User: The target is a DUF461 domain-containing protein from Actinomycetota: MPLKNRNNHYLTPISGFFIAASLLLTGCANGADAPTRMIKQVTDGVEVDQGSIKVRNLTLVAQEDGSGVFIGTFINTGAQNDAIVSITANEIAAEINPTNPVLETNAPVTFAGDIANASGRVPGLNVEAGKRVPVTITFASQEVINADVLVVLKEGDYANVGN

The starting design is an 86-residue minibinder: MFKEYYIDEELRLRIELFDDVLVVHLTHRGVTHVLAYDVRNEDDLEAAIRVVERFFRRRFGRSRRNRRRLRRVLRLLREAYREYKQ

In silico complex, binder last:
């Protein structure tokens, strides 16, 4: 038998999608349908712990005027109150309301969304959605957080952020 | 305390409990929603659960699939809190 098909062993027929996930169940998993494949988990927001400060889901939403509006939740677990002194993105200072939000012990401060009690806008950010920008956050306690924050489009779940 | 659950292929739940703070992360199709509450006791937990329920119904809708998802989320929140307070 002539073996022409050996020349083609290394062709890679491409099914055009891959689904990958890390399924880490650390609790009860009694379902009959426990998945066996990995699902790639994409998390847009930054999660950082620094000292007693916990930051969750820190994200920037691009606005039509070129500004960026922050999403994120800040939690202080320390015994003493703290406060946000400044936030910069690409070294541009955010306009924060209220100015210098107080981080009372265990009282979350949330930027944007249904339960927001703060807002933060970076004028003139001018960064395309899909890019990351360096963000620096300083606190009254002198803690400093540096993070690369994703800029997302003002659409879908983000459509009302900044309104 | 930290718990993570894949409710189904599109919805992940993360629960963080520390001191008197409950942080609920709902990630749906790559978009994460974080709800955080000062929860000092069972009454606070039930108040937080009502807010989670209202948020969930508004954001995801009231389909049969989403009602099933929500029941599981709320059960897991209560179980995690009970475990944390033991």

Where do they meet?

Advisor: The binder's sheet lies against target strands carrying Glu47, Lys54, Arg56, Asn57 and Ile75, and reaches loops containing Asn106, Pro108, Ile115 and Asp157. All structures and binding effects here are computed rather than measured. Each step is compared with the baseline, the best design so far.

User: Binder Lys3, in strand 1, only grazes target Gly27. If I order K3E, should I expect better or worse binding?

Advisor: Neither; the prediction is about the same, so the baseline stays. Glu3 has no lasting target contact. The binder shifts, bringing its Asp19 into a hydrogen bond with target Asn106 and its Arg59 against target Asp157, without net benefit.

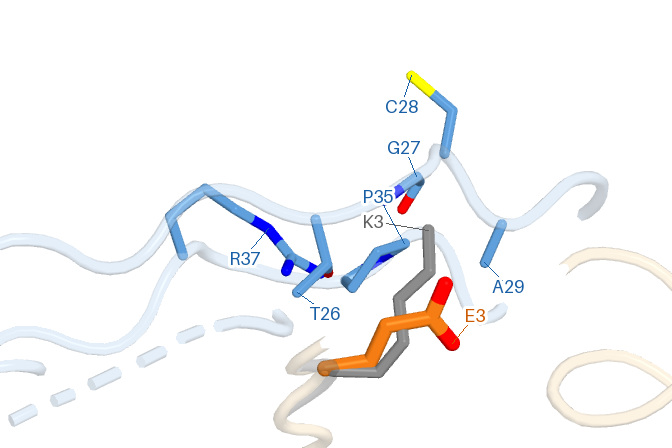
K3E near target Gly27 and Pro35, with the old binder overlaid on the new pose (old side chain gray, new orange, target residues blue). In every panel, a dashed line is a polar contact in that particular model; only those that persist from model to model count as bonds in the text.

User: If we swap in K3Y instead, does the binder hold on any differently?

Advisor: Not really; its predicted hold is much as before, and Lys3 stays. Tyr3 also finds no steady partner, although in the shifted pose binder Tyr5 meets target Pro35, and binder Arg75 and Leu76 reach target Asp33. Position 3 seems too peripheral for its chemistry to matter much.

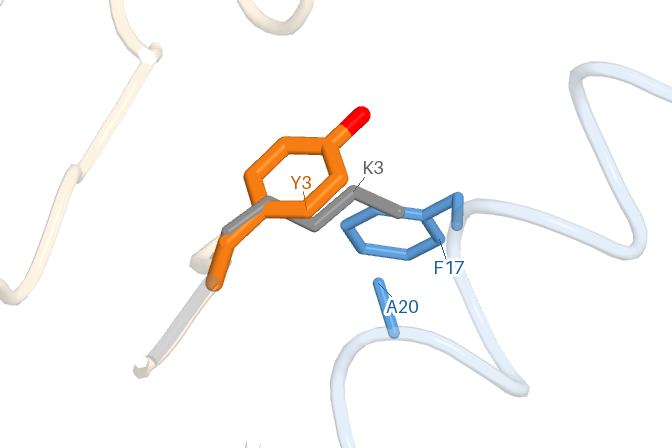
K3Y with target Phe17 and Ala20, the old binder overlaid on the new pose.

User: Binder His33, in strand 4, rests against target Asp157. True or false: H33K would boost affinity.

Advisor: False; predicted affinity falls sharply. The variant cannot be placed reliably, so its contacts are unknown. Lysine beside an aspartate sounds attractive, but a long, flexible chain may not reproduce the compact ring's fit.

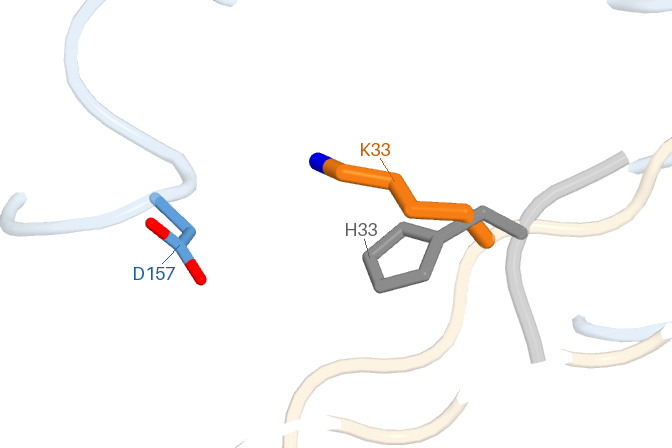
H33K beside target Asp157.

User: Binder Phe18, in strand 2, lies across target Lys54, Ile75 and Thr77. Does F18Y tend to improve or spoil binding?

Advisor: It tends to spoil it in the predictions. Tyr18 keeps target Lys54 and Thr77 and hydrogen-bonds to Arg56, but leaves Ile75, which binder Val23 now touches. Accommodating the hydroxyl probably draws the ring off a favorable nonpolar surface.

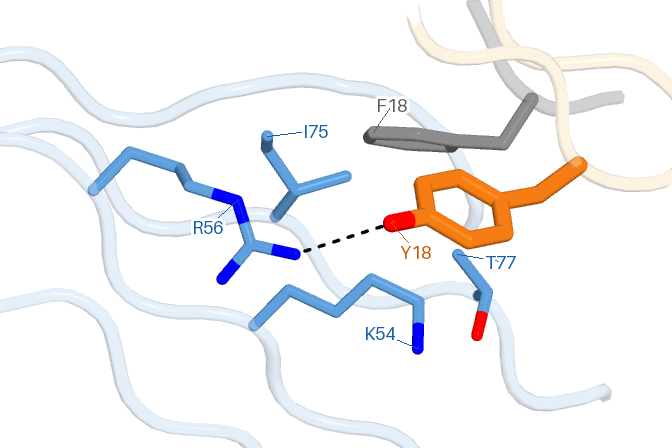
F18Y among target Lys54, Arg56, Ile75 and Thr77.

User: Binder His25, in strand 3, sits against target Arg56. Choose one label for H25E: beneficial, detrimental or neutral.

Advisor: Detrimental, as modelled. Glu25 forms a salt bridge with target Arg56 but also approaches target Glu47, and binder Val21 slips off target Ile75. Repulsion between the acids and altered packing may outweigh the new bridge.

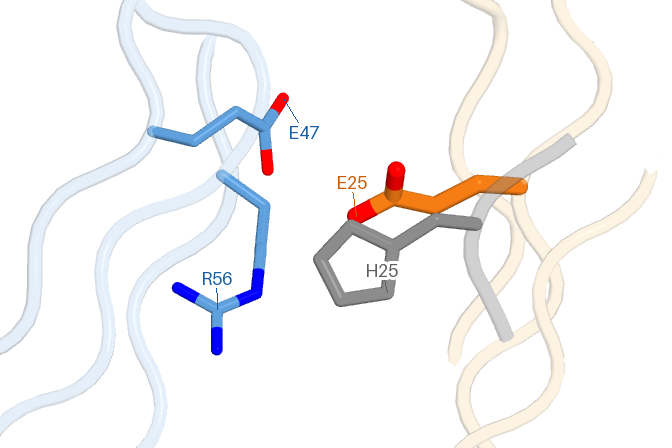
H25E with target Glu47 and Arg56.

User: I'm considering H25F, which puts a different ring beside target Arg56. Does it bind better or worse than the baseline?

Advisor: Far worse; predicted binding drops steeply. The pose moves, yet Phe25 still touches Arg56, so the contacts don't explain the loss. Histidine's smaller, polar ring may suit these charged surroundings better.

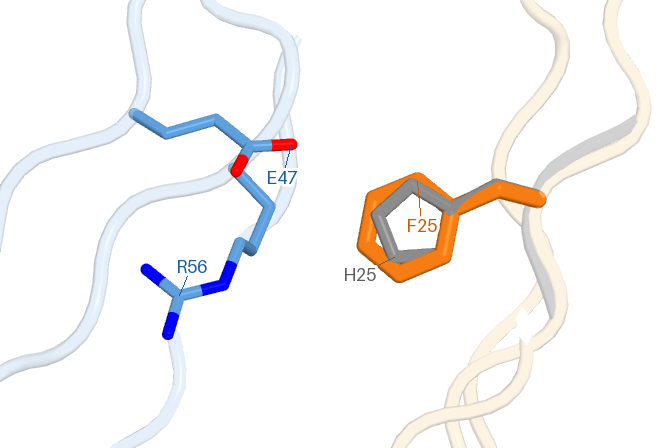
H25F near target Glu47 and Arg56, the old binder overlaid on the new pose.

User: E9P+F18R+H25Q changes binder Glu9, a loop residue with no stable target contact, along with Phe18 on the target's Ile75 patch and His25 on its Arg56. Does the hold change?

Advisor: Yes, the binder is predicted to hold on far less well, and no dependable arrangement emerges. Replacing both interface rings is a plausible cause, but their effects cannot be separated from the proline's.

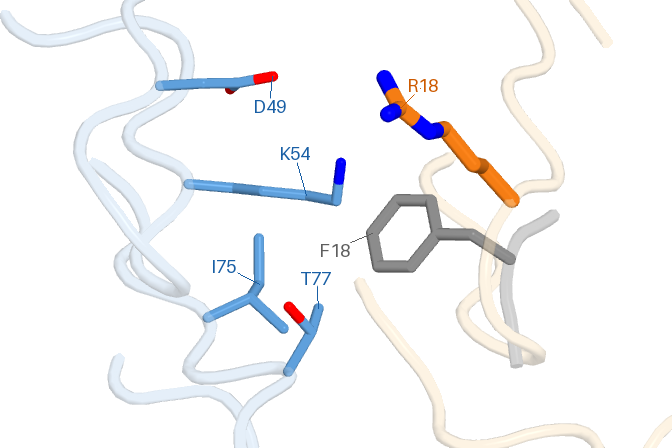
F18R with target Asp49, Lys54, Ile75 and Thr77.

User: Binder Phe2, in strand 1, has no consistent partner on the target. True or false: F2E would raise affinity.

Advisor: True; predicted affinity rises greatly, and F2E becomes the baseline. Glu2 has no consistent partner either, but the binder repositions and its Asp19 hydrogen-bonds to target Asn106. That bond also appears with K3E, without benefit, so the contacts leave the gain unexplained. Perhaps removing an unused hydrophobic ring disfavors competing arrangements.

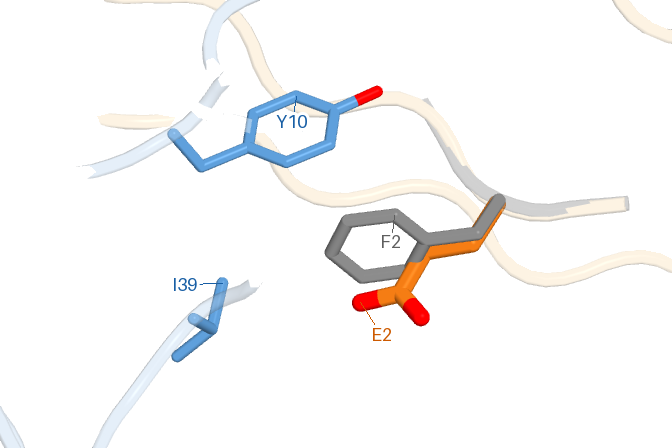
F2E with target Tyr10 and Ile39, the old binder overlaid on the new pose.

User: Binder Arg14, in strand 2, forms a salt bridge with target Glu47 while lying near target Arg56. Binder Phe18 and His25 keep their earlier partners. Does R14M+F18Y+H25E improve or spoil binding?

Advisor: It is predicted to spoil it badly. Met14 loses steady contact, Tyr18 misses target Ile75, and Glu25 faces target Glu47 with no compensating bridge to Arg56. Contacts form elsewhere, but binder His33 loses a hydrogen bond to target Asp157. Two of these mutations already hurt alone, so the share due to R14M is unclear.

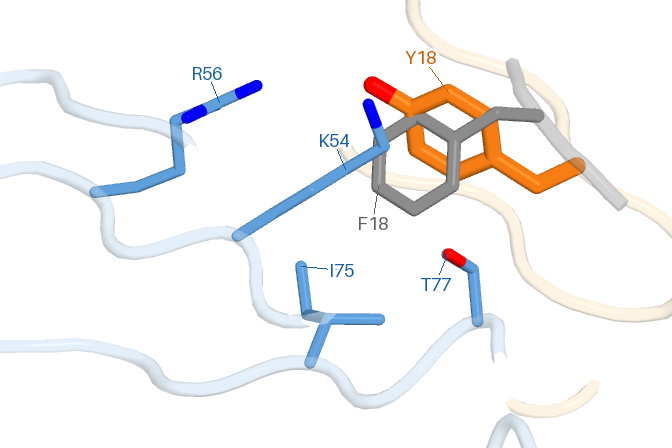
F18Y in the combined variant, with target Lys54, Arg56, Ile75 and Thr77.

User: Binder Arg12 in strand 2 brushes target Val42, His25 meets target Arg56, and Ala36 in strand 4 touches target Pro108. Which label fits R12M+H25R+A36I: beneficial, detrimental or neutral?

Advisor: Strongly detrimental in the prediction, with no trustworthy pose. Arg25 might repel target Arg56, and the branched Ile36 might crowd target Pro108, but no single mutation can be blamed.

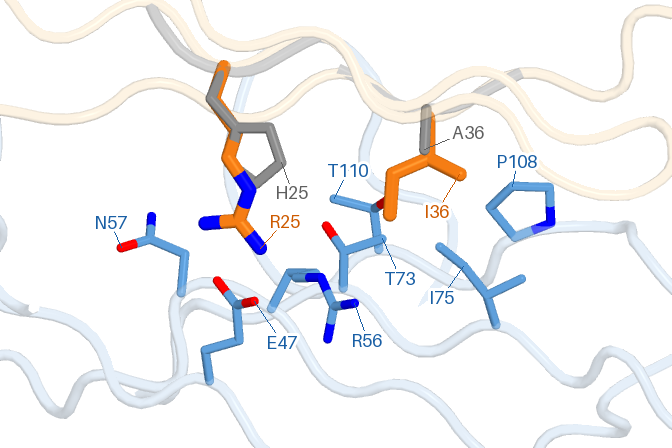
A36I and H25R near target Glu47, Arg56, Ile75 and Pro108, the variant overlaid on the earlier design's pose.

User: Would F18K, replacing the binder's ring on target Lys54, Ile75 and Thr77, bind better or worse?

Advisor: Much worse, by the prediction. Lys18 keeps none of those contacts, and the binder shifts, its Asp19 now touching target Thr77 and its Ala36 target Ile75. Lysine lacks the broad nonpolar face this patch appears to favor, and target Lys54 may repel it.

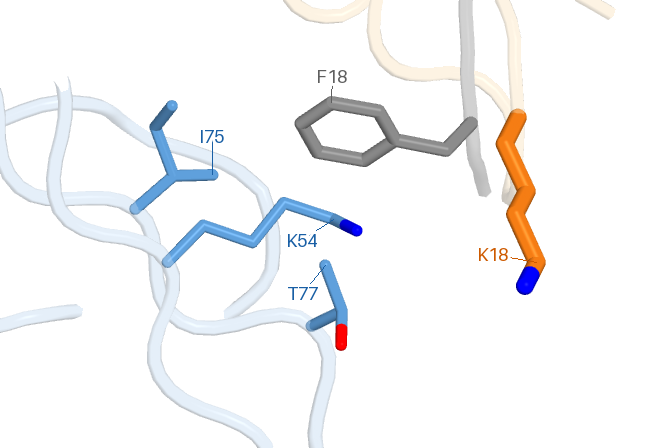
F18K with target Lys54, Ile75 and Thr77.

User: Binder Asp38, in strand 4, leans on target Asn106. If we swap in D38R, is the hold any different?

Advisor: Yes, it is predicted to hold on better, and D38R joins F2E in the baseline. Arg38 still touches Asn106, while the pose adjusts and binder Asp19 loses its hydrogen bond to that residue. The contacts offer no clear reason, though one possibility is less negative charge crowding near Asp19.

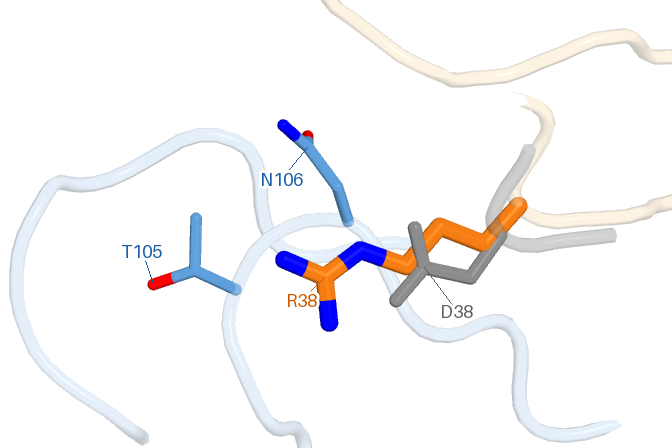
D38R beside target Thr105 and Asn106.

User: Binder Asp19, in a loop, now rests on target Asn106. In binder strand 4, Val31 contacts target Asp157 and Tyr158, and Tyr37 skims target Pro108 and Ile115. True or false: D19T+V31A+Y37F would boost affinity.

Advisor: True; computed affinity goes up, and all three enter the baseline. Thr19 touches target Thr77 and hydrogen-bonds to Asn106, Ala31 keeps both partners, and Phe37 settles against target Ile115. Binder His28 gains a hydrogen bond to target Asp157 and Val34 reaches target Thr73, while Thr32 loses packing against target Thr43. The smaller alanine may make room for His28, and phenylalanine may suit nonpolar Ile115, but the credit belongs to the set.

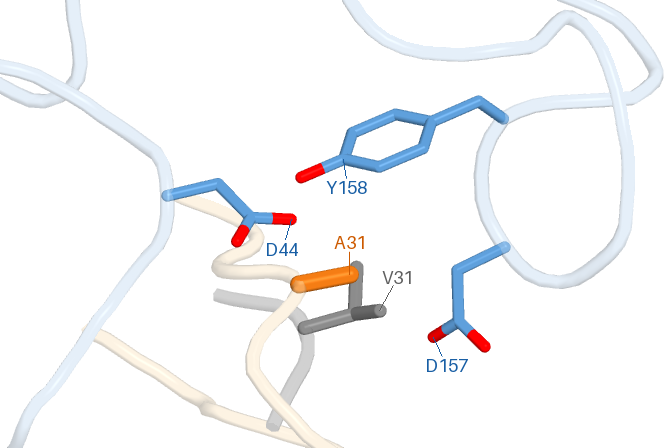
V31A with target Asp44, Asp157 and Tyr158.

User: Binder Phe55, in helix 1, lies against target Asp114. Does F55Y tend to improve or spoil binding?

Advisor: It seems to do neither in the predictions, so Phe55 stays. Tyr55 keeps the same contact, and binder Thr27 now touches target Thr43. The hydroxyl makes no hydrogen bond to the target, which may be why it adds little.

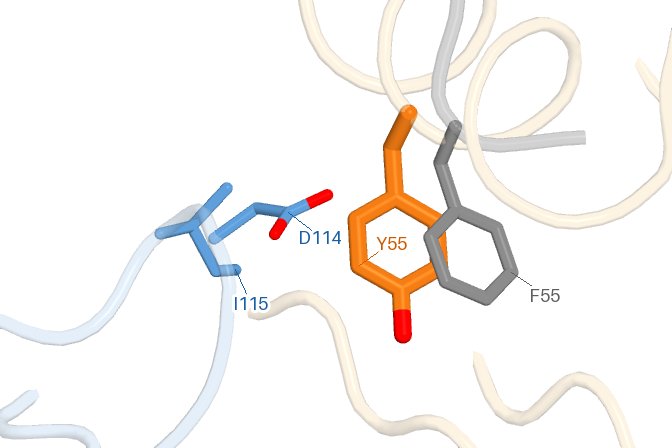
F55Y near target Asp114 and Ile115.

User: Binder Glu4, in strand 1, shares a backbone-to-backbone hydrogen bond with target Thr36. Is E4D beneficial, detrimental or neutral?

Advisor: Neutral, as computed, and the baseline is unchanged. Asp4 preserves the bond, and binder Thr27 again meets target Thr43. A main-chain bond probably depends little on side-chain length.

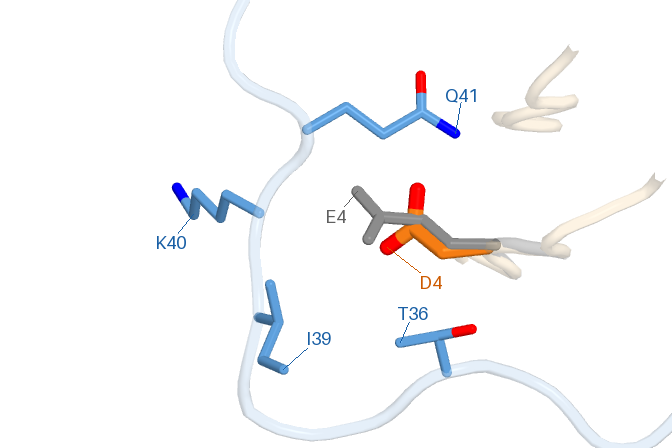
E4D with target Thr36, Ile39, Lys40 and Gln41.

User: Which design comes out best overall?

Advisor: The one carrying F2E+D19T+V31A+Y37F+D38R, which has a confidently modelled interface and is predicted to bind far better than the start: MEKEYYIDEELRLRIELFTDVLVVHLTHRGATHVLAFRVRNEDDLEAAIRVVERFFRRRFGRSRRNRRRLRRVLRLLREAYREYKQ

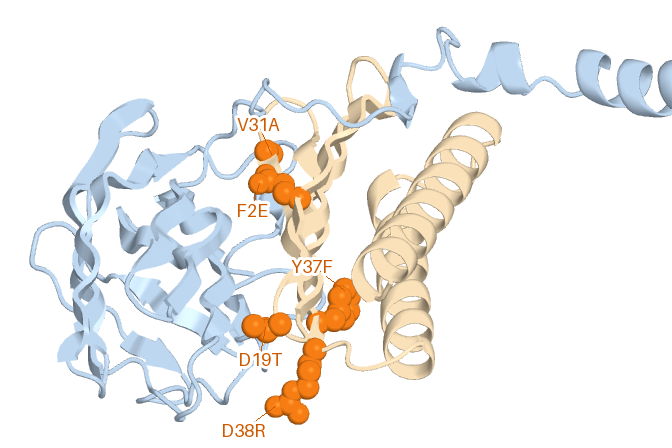
The whole final complex, with the target pale blue, the binder pale orange and side chains that differ from the start as orange spheres.

User: What does this target want from a binder?

Advisor: The predictions favor a sheet that presents three particular rings: nonpolar Phe18 across target Lys54, Ile75 and Thr77, His25 against target Arg56, and His33 against target Asp157. Around them, binder Arg14, Glu16 and Arg59 pair with target Glu47, Arg56 and Asp157 respectively, though no step isolates those bridges.

They also favor glutamate over phenylalanine at binder position 2 and arginine over aspartate at 38, for uncertain reasons. A small hydrogen-bonding Thr19, a compact Ala31 and a nonpolar Phe37 help as a group. Binder positions 3, 4 and 55 tolerate the changes tried.

On the binder, they argue against a hydroxyl or positive charge at 18, an acid or purely hydrophobic ring at 25, and lysine at 33. Offering a target residue its opposite charge is not enough here, and the whole neighborhood deserves a look, especially where target Glu47 lies close to Arg56.